Designing a nanobody against a LysR substrate-binding domain

The target is a bacterial LysR substrate-binding domain-containing protein: MIKAEFGMIDEIDPKKDYSAYEPQNYHCIAIDDDLYLNAWWPKLLLMQTYFHSLDHPSQALARHGVTLIPPRSLPAFQEIVLSDRRINQDDQLVDLALKIQAAIDNQKFMIHYGV

The starting nanobody, numbered sequentially along its chain: QVQLVESGGGLVQAGDSLRLSCAASGRTDRIYNMAWFRQAPGKEREFVAAILLLTRRTYYADSVRGRFTISKDNAKNTVNLRMNSLKSEDTAIYYCAASREIVVRPDDFLRAIWYWGQGTQVTVSS

This is the structural model for those sequences.
């Protein structure tokens, strides 16, 4: 199974290109891409995001490369995760929901690494 | 094992307000939802309000929406139900409940697995 990674950016740098693979810098957790992210895809398409940097507006989560998820989009992402019927069978989904909520509460960007 | 103790019930008049509290103790790690249910004599237990502790998102039955408010007091590890504009049909035993399940859909609250308190009587006279 292929894992996507999700972390939190303590302080977004509007000039930085985030394309380098450095998940340890953002305290990333891993989520099964094939089982969960594929199922979420129709709802993810409605989320505004950025690809690699704030200069590149995008939607959803990139399958390859880096997505930045702005605080304004995190409530929608949280709804997607909490509404997954498997939420109570997979501690990774609960961990993701906790991380999303922390980012919401602190008004921080999240970072996503695709395959 | 989780123990839940309700307090704050009593006899009030229609239009009054009342505040119920629920203190949780024991193994409260991985409690994700807390809720209030009620049961009037001869009726099935019904959902009143719930809070998802992770997000503080709240849920209400239609019959109490706009009149009742559920909240969490983190300092005291209690969940409160403020009941405003009470009506005679609010008369019931109110039960605090806690779940290790994340429950976000109204139809799922009755199907979830709950730990139950002993209940507190609320009586609303006209």
């Amino acid at each position: 199974m292929i894992k996507a990674e999700f972390g939190m950016i303590d302080e977004i740098d509007p000039k930085k290109d985030y394309s380098a693979y450095e998940p340890q810098n953002y305290h990333c957790i891993a989520i099964d891409d094939d089982l969960y992210l594929n199922a979420w895809w129709p709802k993810l398409l409605l989320m505004q995001t950025y690809f690699h940097s704030l200069d590149h507006p995008s939607q959803a989560l990139a399958r390859h490369g880096v997505t930045l998820i702005p605080p304004r989009s995190l409530p929608a992402f949280q709804e997607i995760v909490l509404s997954d019927r498997r939420i109570n069978q997979d501690d990774q989904l609960v961990d993701l929901a906790l991380k999303i909520q922390a980012a919401i509460d602190n008004q921080k960007f999240m970072i996503h690494y695709g395959v | 094992q989780v123990q839940l103790v309700e307090s704050g019930g009593g006899l009030v008049q229609a239009g009054d307000s009342l505040r119920l509290s629920c203190a949780a103790s024991g193994r409260t790690d991985r409690i994700y939802n807390m809720a209030w249910f009620r049961q009037a004599p001869g009726k099935e237990r019904e959902f009143v309000a719930a809070i998802l502790l992770l997000t503080r998102r709240t849920y209400y039955a239609d019959s109490v929406r706009g009149r009742f408010t559920i909240s969490k007091d983190n300092a005291k590890n209690t969940v409160n139900l403020r009941m405003n504009s009470l009506k005679s049909e609010d008369t019931a035993i109110y039960y605090c409940a806690a779940s290790r399940e994340i429950v976000v859909r109204p139809d799922d609250f009755l199907r979830a697995i709950w730990y139950w308190g002993q209940g507190t009587q609320v009586t609303v006279s006209s």

All structures and outcomes here are computed predictions that have not been tested experimentally.

1. What happens with Ile31→Val/Arg56→Gly in the nanobody? The pair is predicted to be neutral, so the starting design stays. Position 31, in CDR1, has no steady target contact with either side chain. Glycine at 56, in CDR2, gives up a salt bridge to the target's Asp105, which suggests that this charge pair is dispensable.

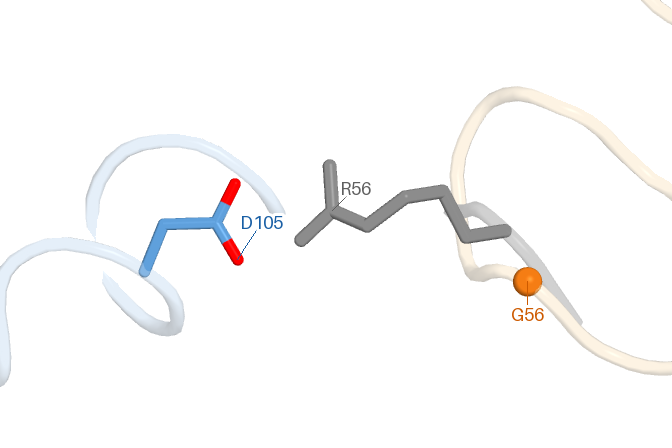
Arg56→Gly near Asp105, with the old side chain in gray, the new one in orange and target residues in blue. In every panel, a dashed line is a polar contact in that particular model; the text follows the consensus of the predictions, so the two can differ.

2. How does Arg56→Pro/Ile102→Val fare? It scores below the starting design. Proline loses the salt bridge and only grazes the target's Gln101. In CDR3, valine keeps the packing on target Ile87 and the backbone hydrogen bond to Asn88, but no longer reaches Val94. The nanobody's Leu54 also slips off Ala97. Either mutation could be responsible.

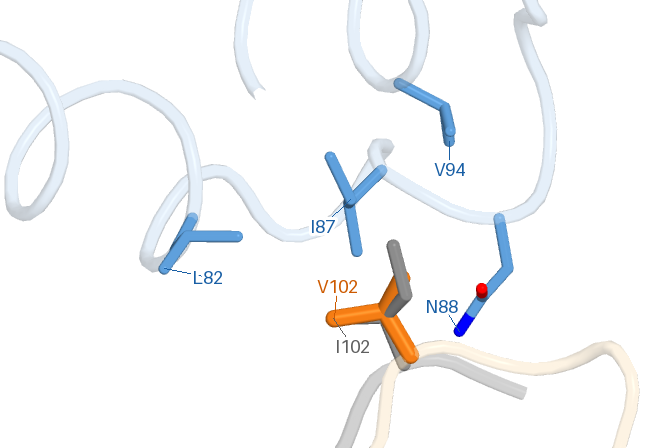
Ile102→Val with target Leu82, Ile87, Asn88 and Val94.

3. What does Thr55→His do in CDR2? The modelled interaction gets much weaker. Threonine rests against the target's Gln101, whereas with histidine the nanobody cannot be placed with confidence. A rigid ring may be hard to accommodate so close to the target helix.

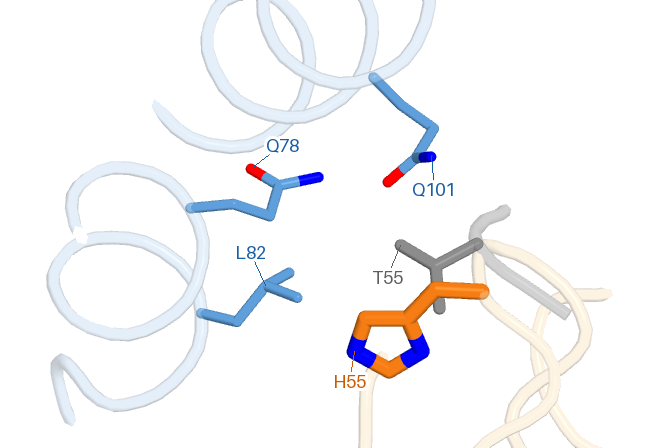
Thr55→His with target Gln78, Leu82 and Gln101.

4. And Leu54→Tyr, one position earlier? This is predicted to be strongly deleterious. Leucine lies against the target's Ala97, Leu98 and Gln101, a largely nonpolar stretch of helix. Tyrosine yields no reliable binding geometry, so we can only infer that its flat ring and polar tip suit that surface poorly.

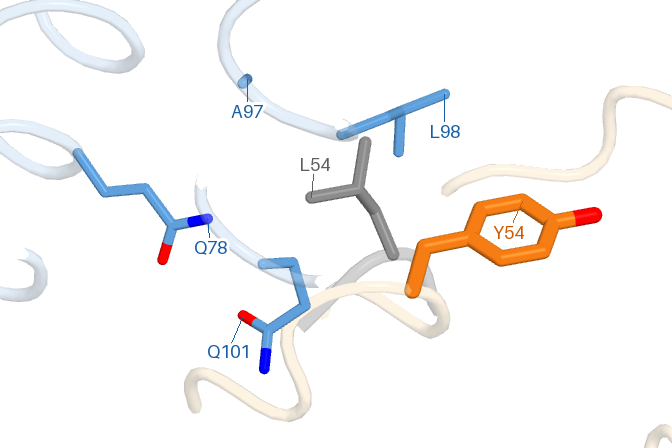
Leu54→Tyr with target Gln78, Ala97, Leu98 and Gln101.

5. What comes of Leu54→Trp/Asp108→Glu? The design scores below the starting one. Tryptophan retains leucine's partners and adds the target's Leu82, while the longer glutamate in CDR3 turns a glancing contact with target Arg85 into a salt bridge. The nanobody's Arg57 also meets Leu82, but its Tyr32 leaves Val94. Added contacts do not guarantee a better fit, and the cost cannot be assigned to one mutation.

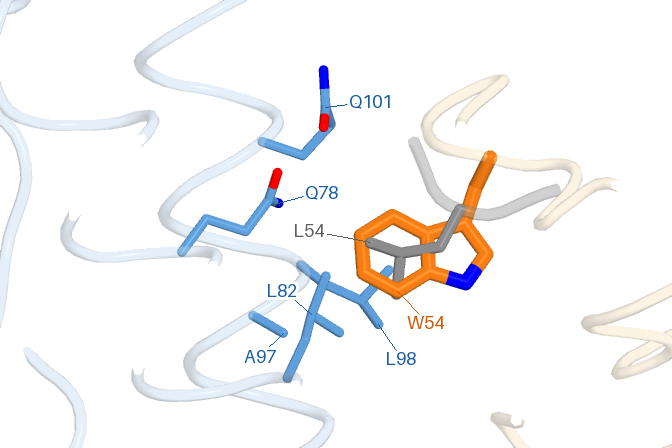
Leu54→Trp with target Gln78, Leu82, Ala97, Leu98 and Gln101.

6. How about Leu54→Ile? The modelled interaction gets stronger, making this the best design so far. Isoleucine stays on the target's Leu98 and Gln101 while letting go of Ala97, and the nanobody's Ile102 now reaches Leu82. The side chain is equally large and hydrophobic but branches closer to the backbone, a shape that may seat the loops better.

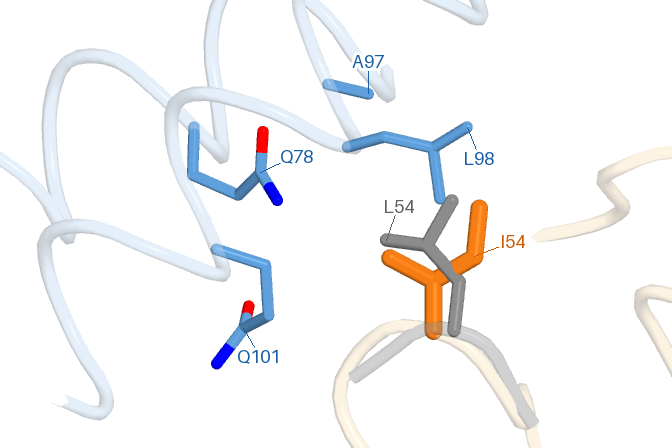
Leu54→Ile with target Gln78, Ala97, Leu98 and Gln101.

7. With Ile54 in place, what is the effect of Arg57→Phe? It scores level with the best design so far and is not kept. This CDR2 arginine forms a salt bridge with the target's Glu79, and phenylalanine finds no lasting partner. Exposed salt bridges often contribute little because water competes for both charges, which may apply here.

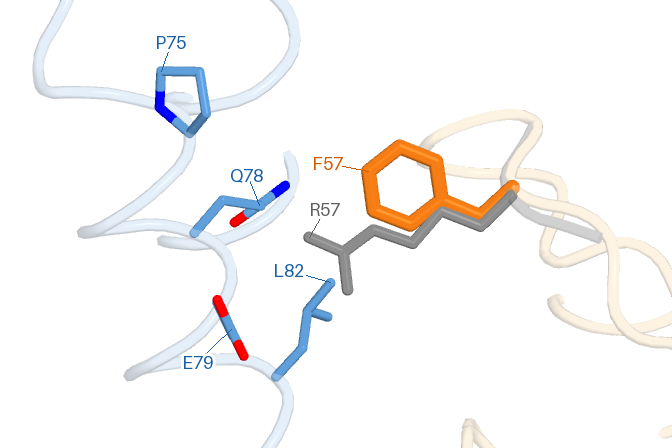
Arg57→Phe with target Pro75, Gln78, Glu79 and Leu82.

8. What about Leu52→Ser/Arg57→Phe together? The pair scores far below the best design so far. The light touch of Leu52 on the target's Leu82 disappears, as do the bridge to Glu79 and the contact between the nanobody's Thr55 and target Gln101. Since Arg57→Phe alone is neutral, serine is the likely cause. Leu52 may support the shape of CDR2 more than its slight target contact suggests.

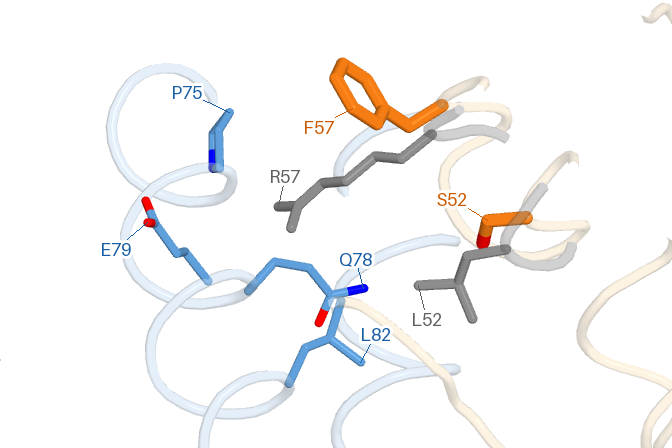
Leu52→Ser/Arg57→Phe with target Pro75, Gln78, Glu79 and Leu82.

9. Does Ile113→Glu change anything? The prediction is essentially unchanged, and isoleucine stays. Neither side chain at this CDR3 position engages the target steadily, which probably explains why a hydrophobic residue can give way to a charged one.

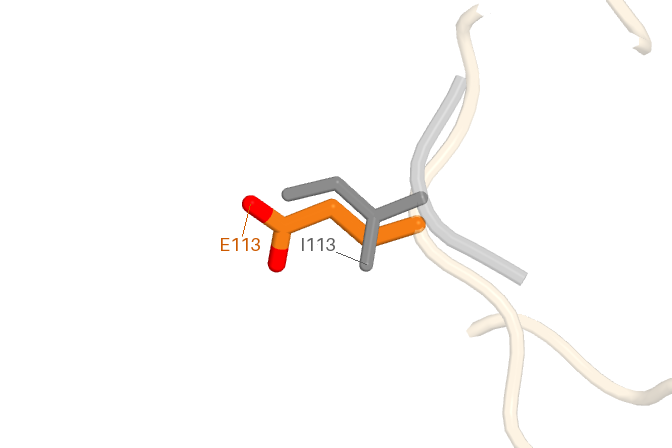
Ile113→Glu, with no target residue close enough to be drawn.

10. What follows from Ile102→Gln? The modelled interaction weakens sharply. Isoleucine nestles among the target's Leu82, Ile87 and Val94, with its backbone hydrogen-bonded to Asn88. With glutamine, no dependable arrangement of the complex emerges. Burying an amide among these hydrophobic side chains would plausibly cost it its hydrogen bonds to water with little in return.

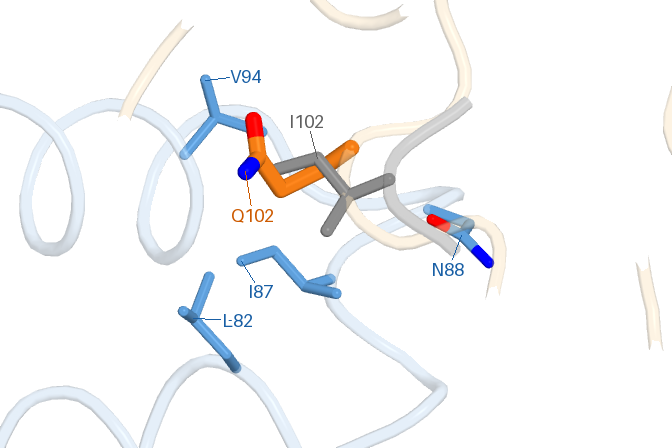
Ile102→Gln with target Leu82, Ile87, Asn88 and Val94.

11. Where does Asp108→Ser leave the design? The mutation is predicted to be neutral and is not carried forward. In this background, neither aspartate nor serine holds a steady contact with the target. A salt bridge between the nanobody's Arg30 and target Asp91 also disappears, at no apparent cost.

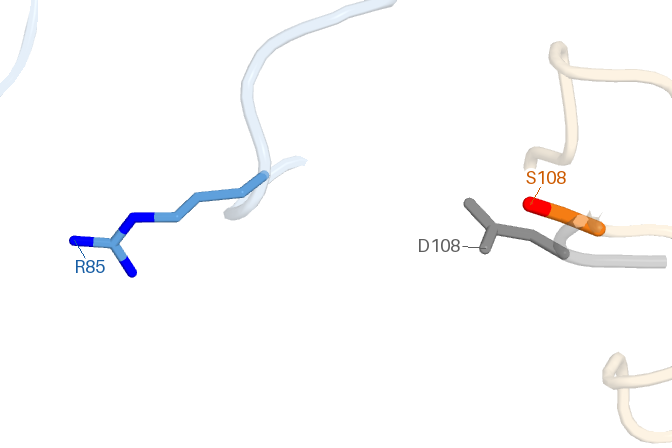
Asp108→Ser with target Arg85.

12. What does Tyr32→Phe do in CDR1? It scores about the same as the best design so far, so tyrosine remains. Both rings lean on the target's Val94. The contact appears to rely on the aromatic ring, with little help from the hydroxyl group.

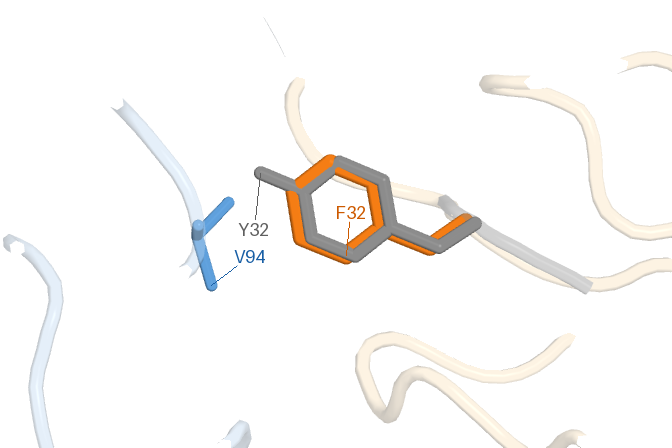
Tyr32→Phe with target Val94.

13. How does Ile54→Gln compare? It is predicted to be highly deleterious. Glutamine still touches the target's Leu98 but loses Gln101, and the nanobody's Arg56 parts from Asp105. As that salt bridge seems dispensable in design 1, the likelier problem is a polar amide against a surface that prefers hydrocarbon.

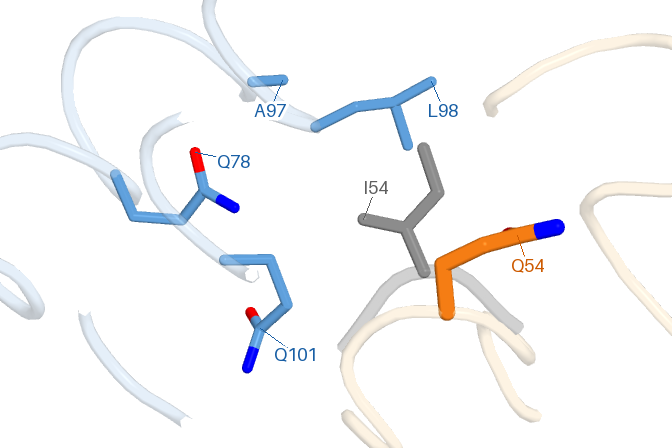
Ile54→Gln with target Gln78, Ala97, Leu98 and Gln101.

14. What happens with Ile102→Val on its own? It scores above the best design so far and takes its place. Valine keeps the target's Ile87 and the backbone hydrogen bond to Asn88, while releasing Leu82 and Val94. The nanobody's Ile54 shifts from target Gln101 to Ala97. The contacts do not clearly explain the gain, though a shorter hydrophobic side chain may let the loops settle differently. The loss in design 2 may therefore come from Pro56, or from having leucine at 54.

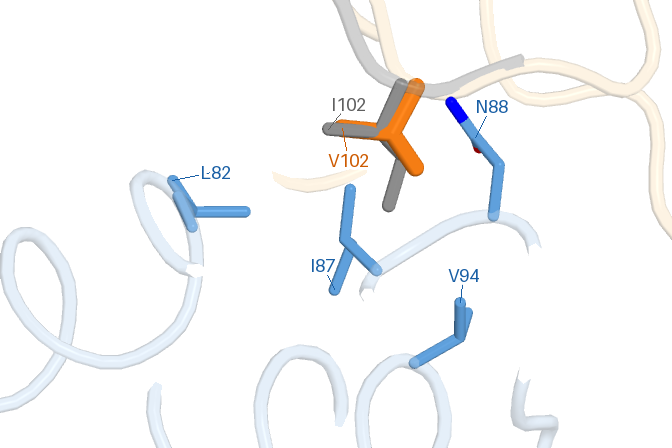
Ile102→Val with target Leu82, Ile87, Asn88 and Val94.

15. Building on Ile54 and Val102, what does Ile54→Tyr/Thr55→Ser do? The modelled interaction becomes far weaker. Beforehand, Ile54 covers the target's Ala97 and Leu98, and Thr55 sits against Gln78 and Gln101. Afterward, the nanobody's placement is uncertain. Tyrosine alone has this effect in design 4, making it the main suspect and leaving serine's role unknown.

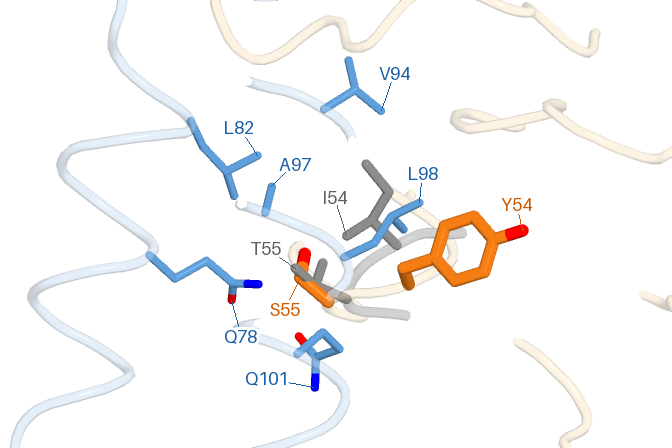
Ile54→Tyr/Thr55→Ser with target Gln78, Leu82, Val94, Ala97, Leu98 and Gln101.

16. And Thr55→Trp? It scores far below the best design so far. Tryptophan keeps the target's Gln78 and Gln101, extends to Leu82 and Ala97, and hydrogen-bonds to the Ala97 backbone. Meanwhile the nanobody's Ile54 loses Ala97, and its Arg30 loses Asp91. The large ring seems to gain its contacts by displacing a neighbor.

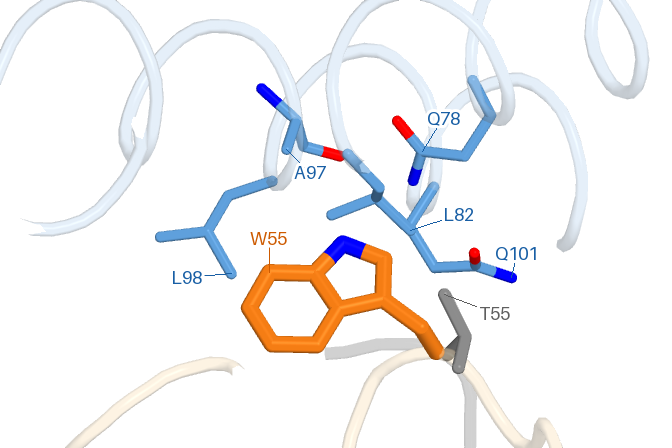
Thr55→Trp with target Gln78, Leu82, Ala97, Leu98 and Gln101.

17. What is the result of Thr55→Leu/Arg57→Tyr? The combination is predicted to be strongly deleterious. Leucine trades the target's Gln78 for Leu82 while staying on Gln101. Tyrosine abandons Glu79, presses against Leu82 and Gln101, and hydrogen-bonds to the latter. The nanobody's Asp108 gains a salt bridge to Arg85, but Ile54 again comes off Ala97. Crowding is a plausible cause, though the two mutations cannot be separated.

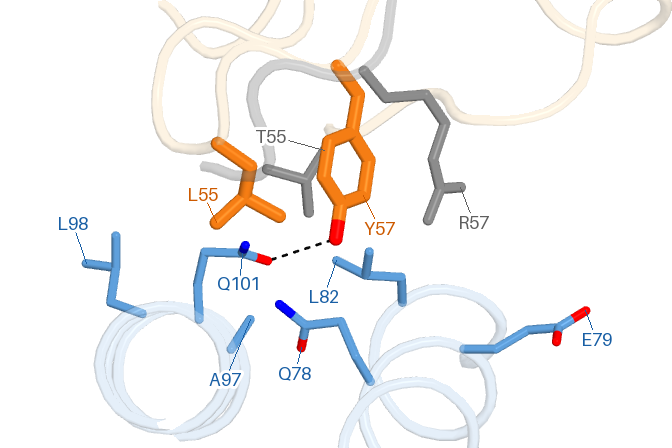
Thr55→Leu/Arg57→Tyr with target Gln78, Glu79, Leu82, Ala97, Leu98 and Gln101.

18. How does Thr55→Asn/Arg105→Phe turn out? The modelled interaction strengthens, and both mutations are kept. Asparagine replaces threonine's packing with a hydrogen bond to the target's Gln78. In CDR3, Arg105 has no steady partner by now, and in the starting design it lies near the like-charged target Arg85. Phenylalanine rests on Ser83 and Arg85 with no charge to repel, and the nanobody's Val104 regains Leu82. Both changes make chemical sense, but neither is tested alone.

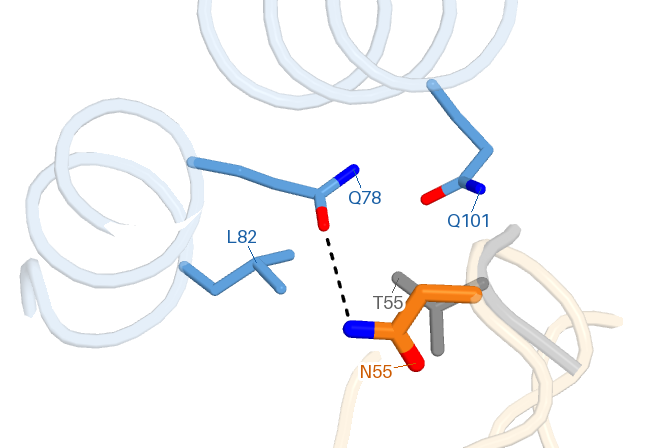
Thr55→Asn with target Gln78, Leu82 and Gln101.

Design 18 is the best overall. It carries Leu54→Ile/Thr55→Asn/Ile102→Val/Arg105→Phe, scores far above the starting design and has a confidently predicted interface.

Its sequence is: QVQLVESGGGLVQAGDSLRLSCAASGRTDRIYNMAWFRQAPGKEREFVAAILLINRRTYYADSVRGRFTISKDNAKNTVNLRMNSLKSEDTAIYYCAASREVVVFPDDFLRAIWYWGQGTQVTVSS

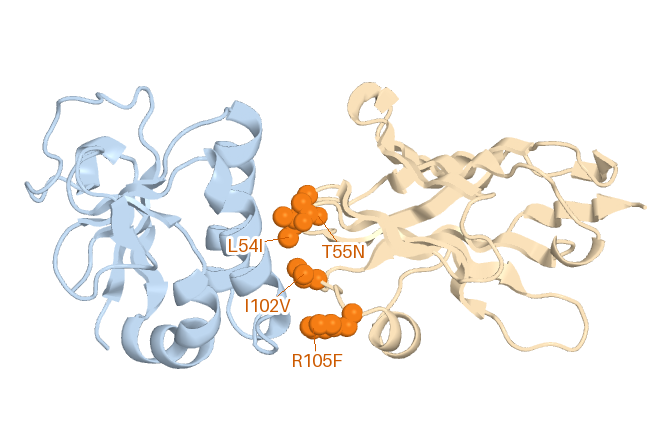
The final complex, with the target in pale blue, the nanobody in pale orange and side chains that differ from the start as orange spheres.

What does this target want from a binder? The predictions favor compact, branched hydrophobic side chains at two nanobody positions: isoleucine at 54, against target Ala97 and Leu98, and valine at 102, against Ile87 with a backbone hydrogen bond to Asn88. Around them, they favor keeping Leu52, which joins Val104 on the target's Leu82, and an aromatic ring at 32 is retained on Val94.

Position 55 appears to suit a small polar residue near the target's Gln78, and asparagine there is favored together with phenylalanine at 105, facing Ser83 and Arg85. The final model has salt bridges from the nanobody's Arg30, Arg56, Arg57 and Asp108, but they look secondary, since designs lacking one or another of them can score just as well.

The predictions argue against glutamine at 54 or 102, aromatic rings at 54, bulky side chains at 55 and, probably, serine at 52. On this surface, they reward a good fit over extra contacts.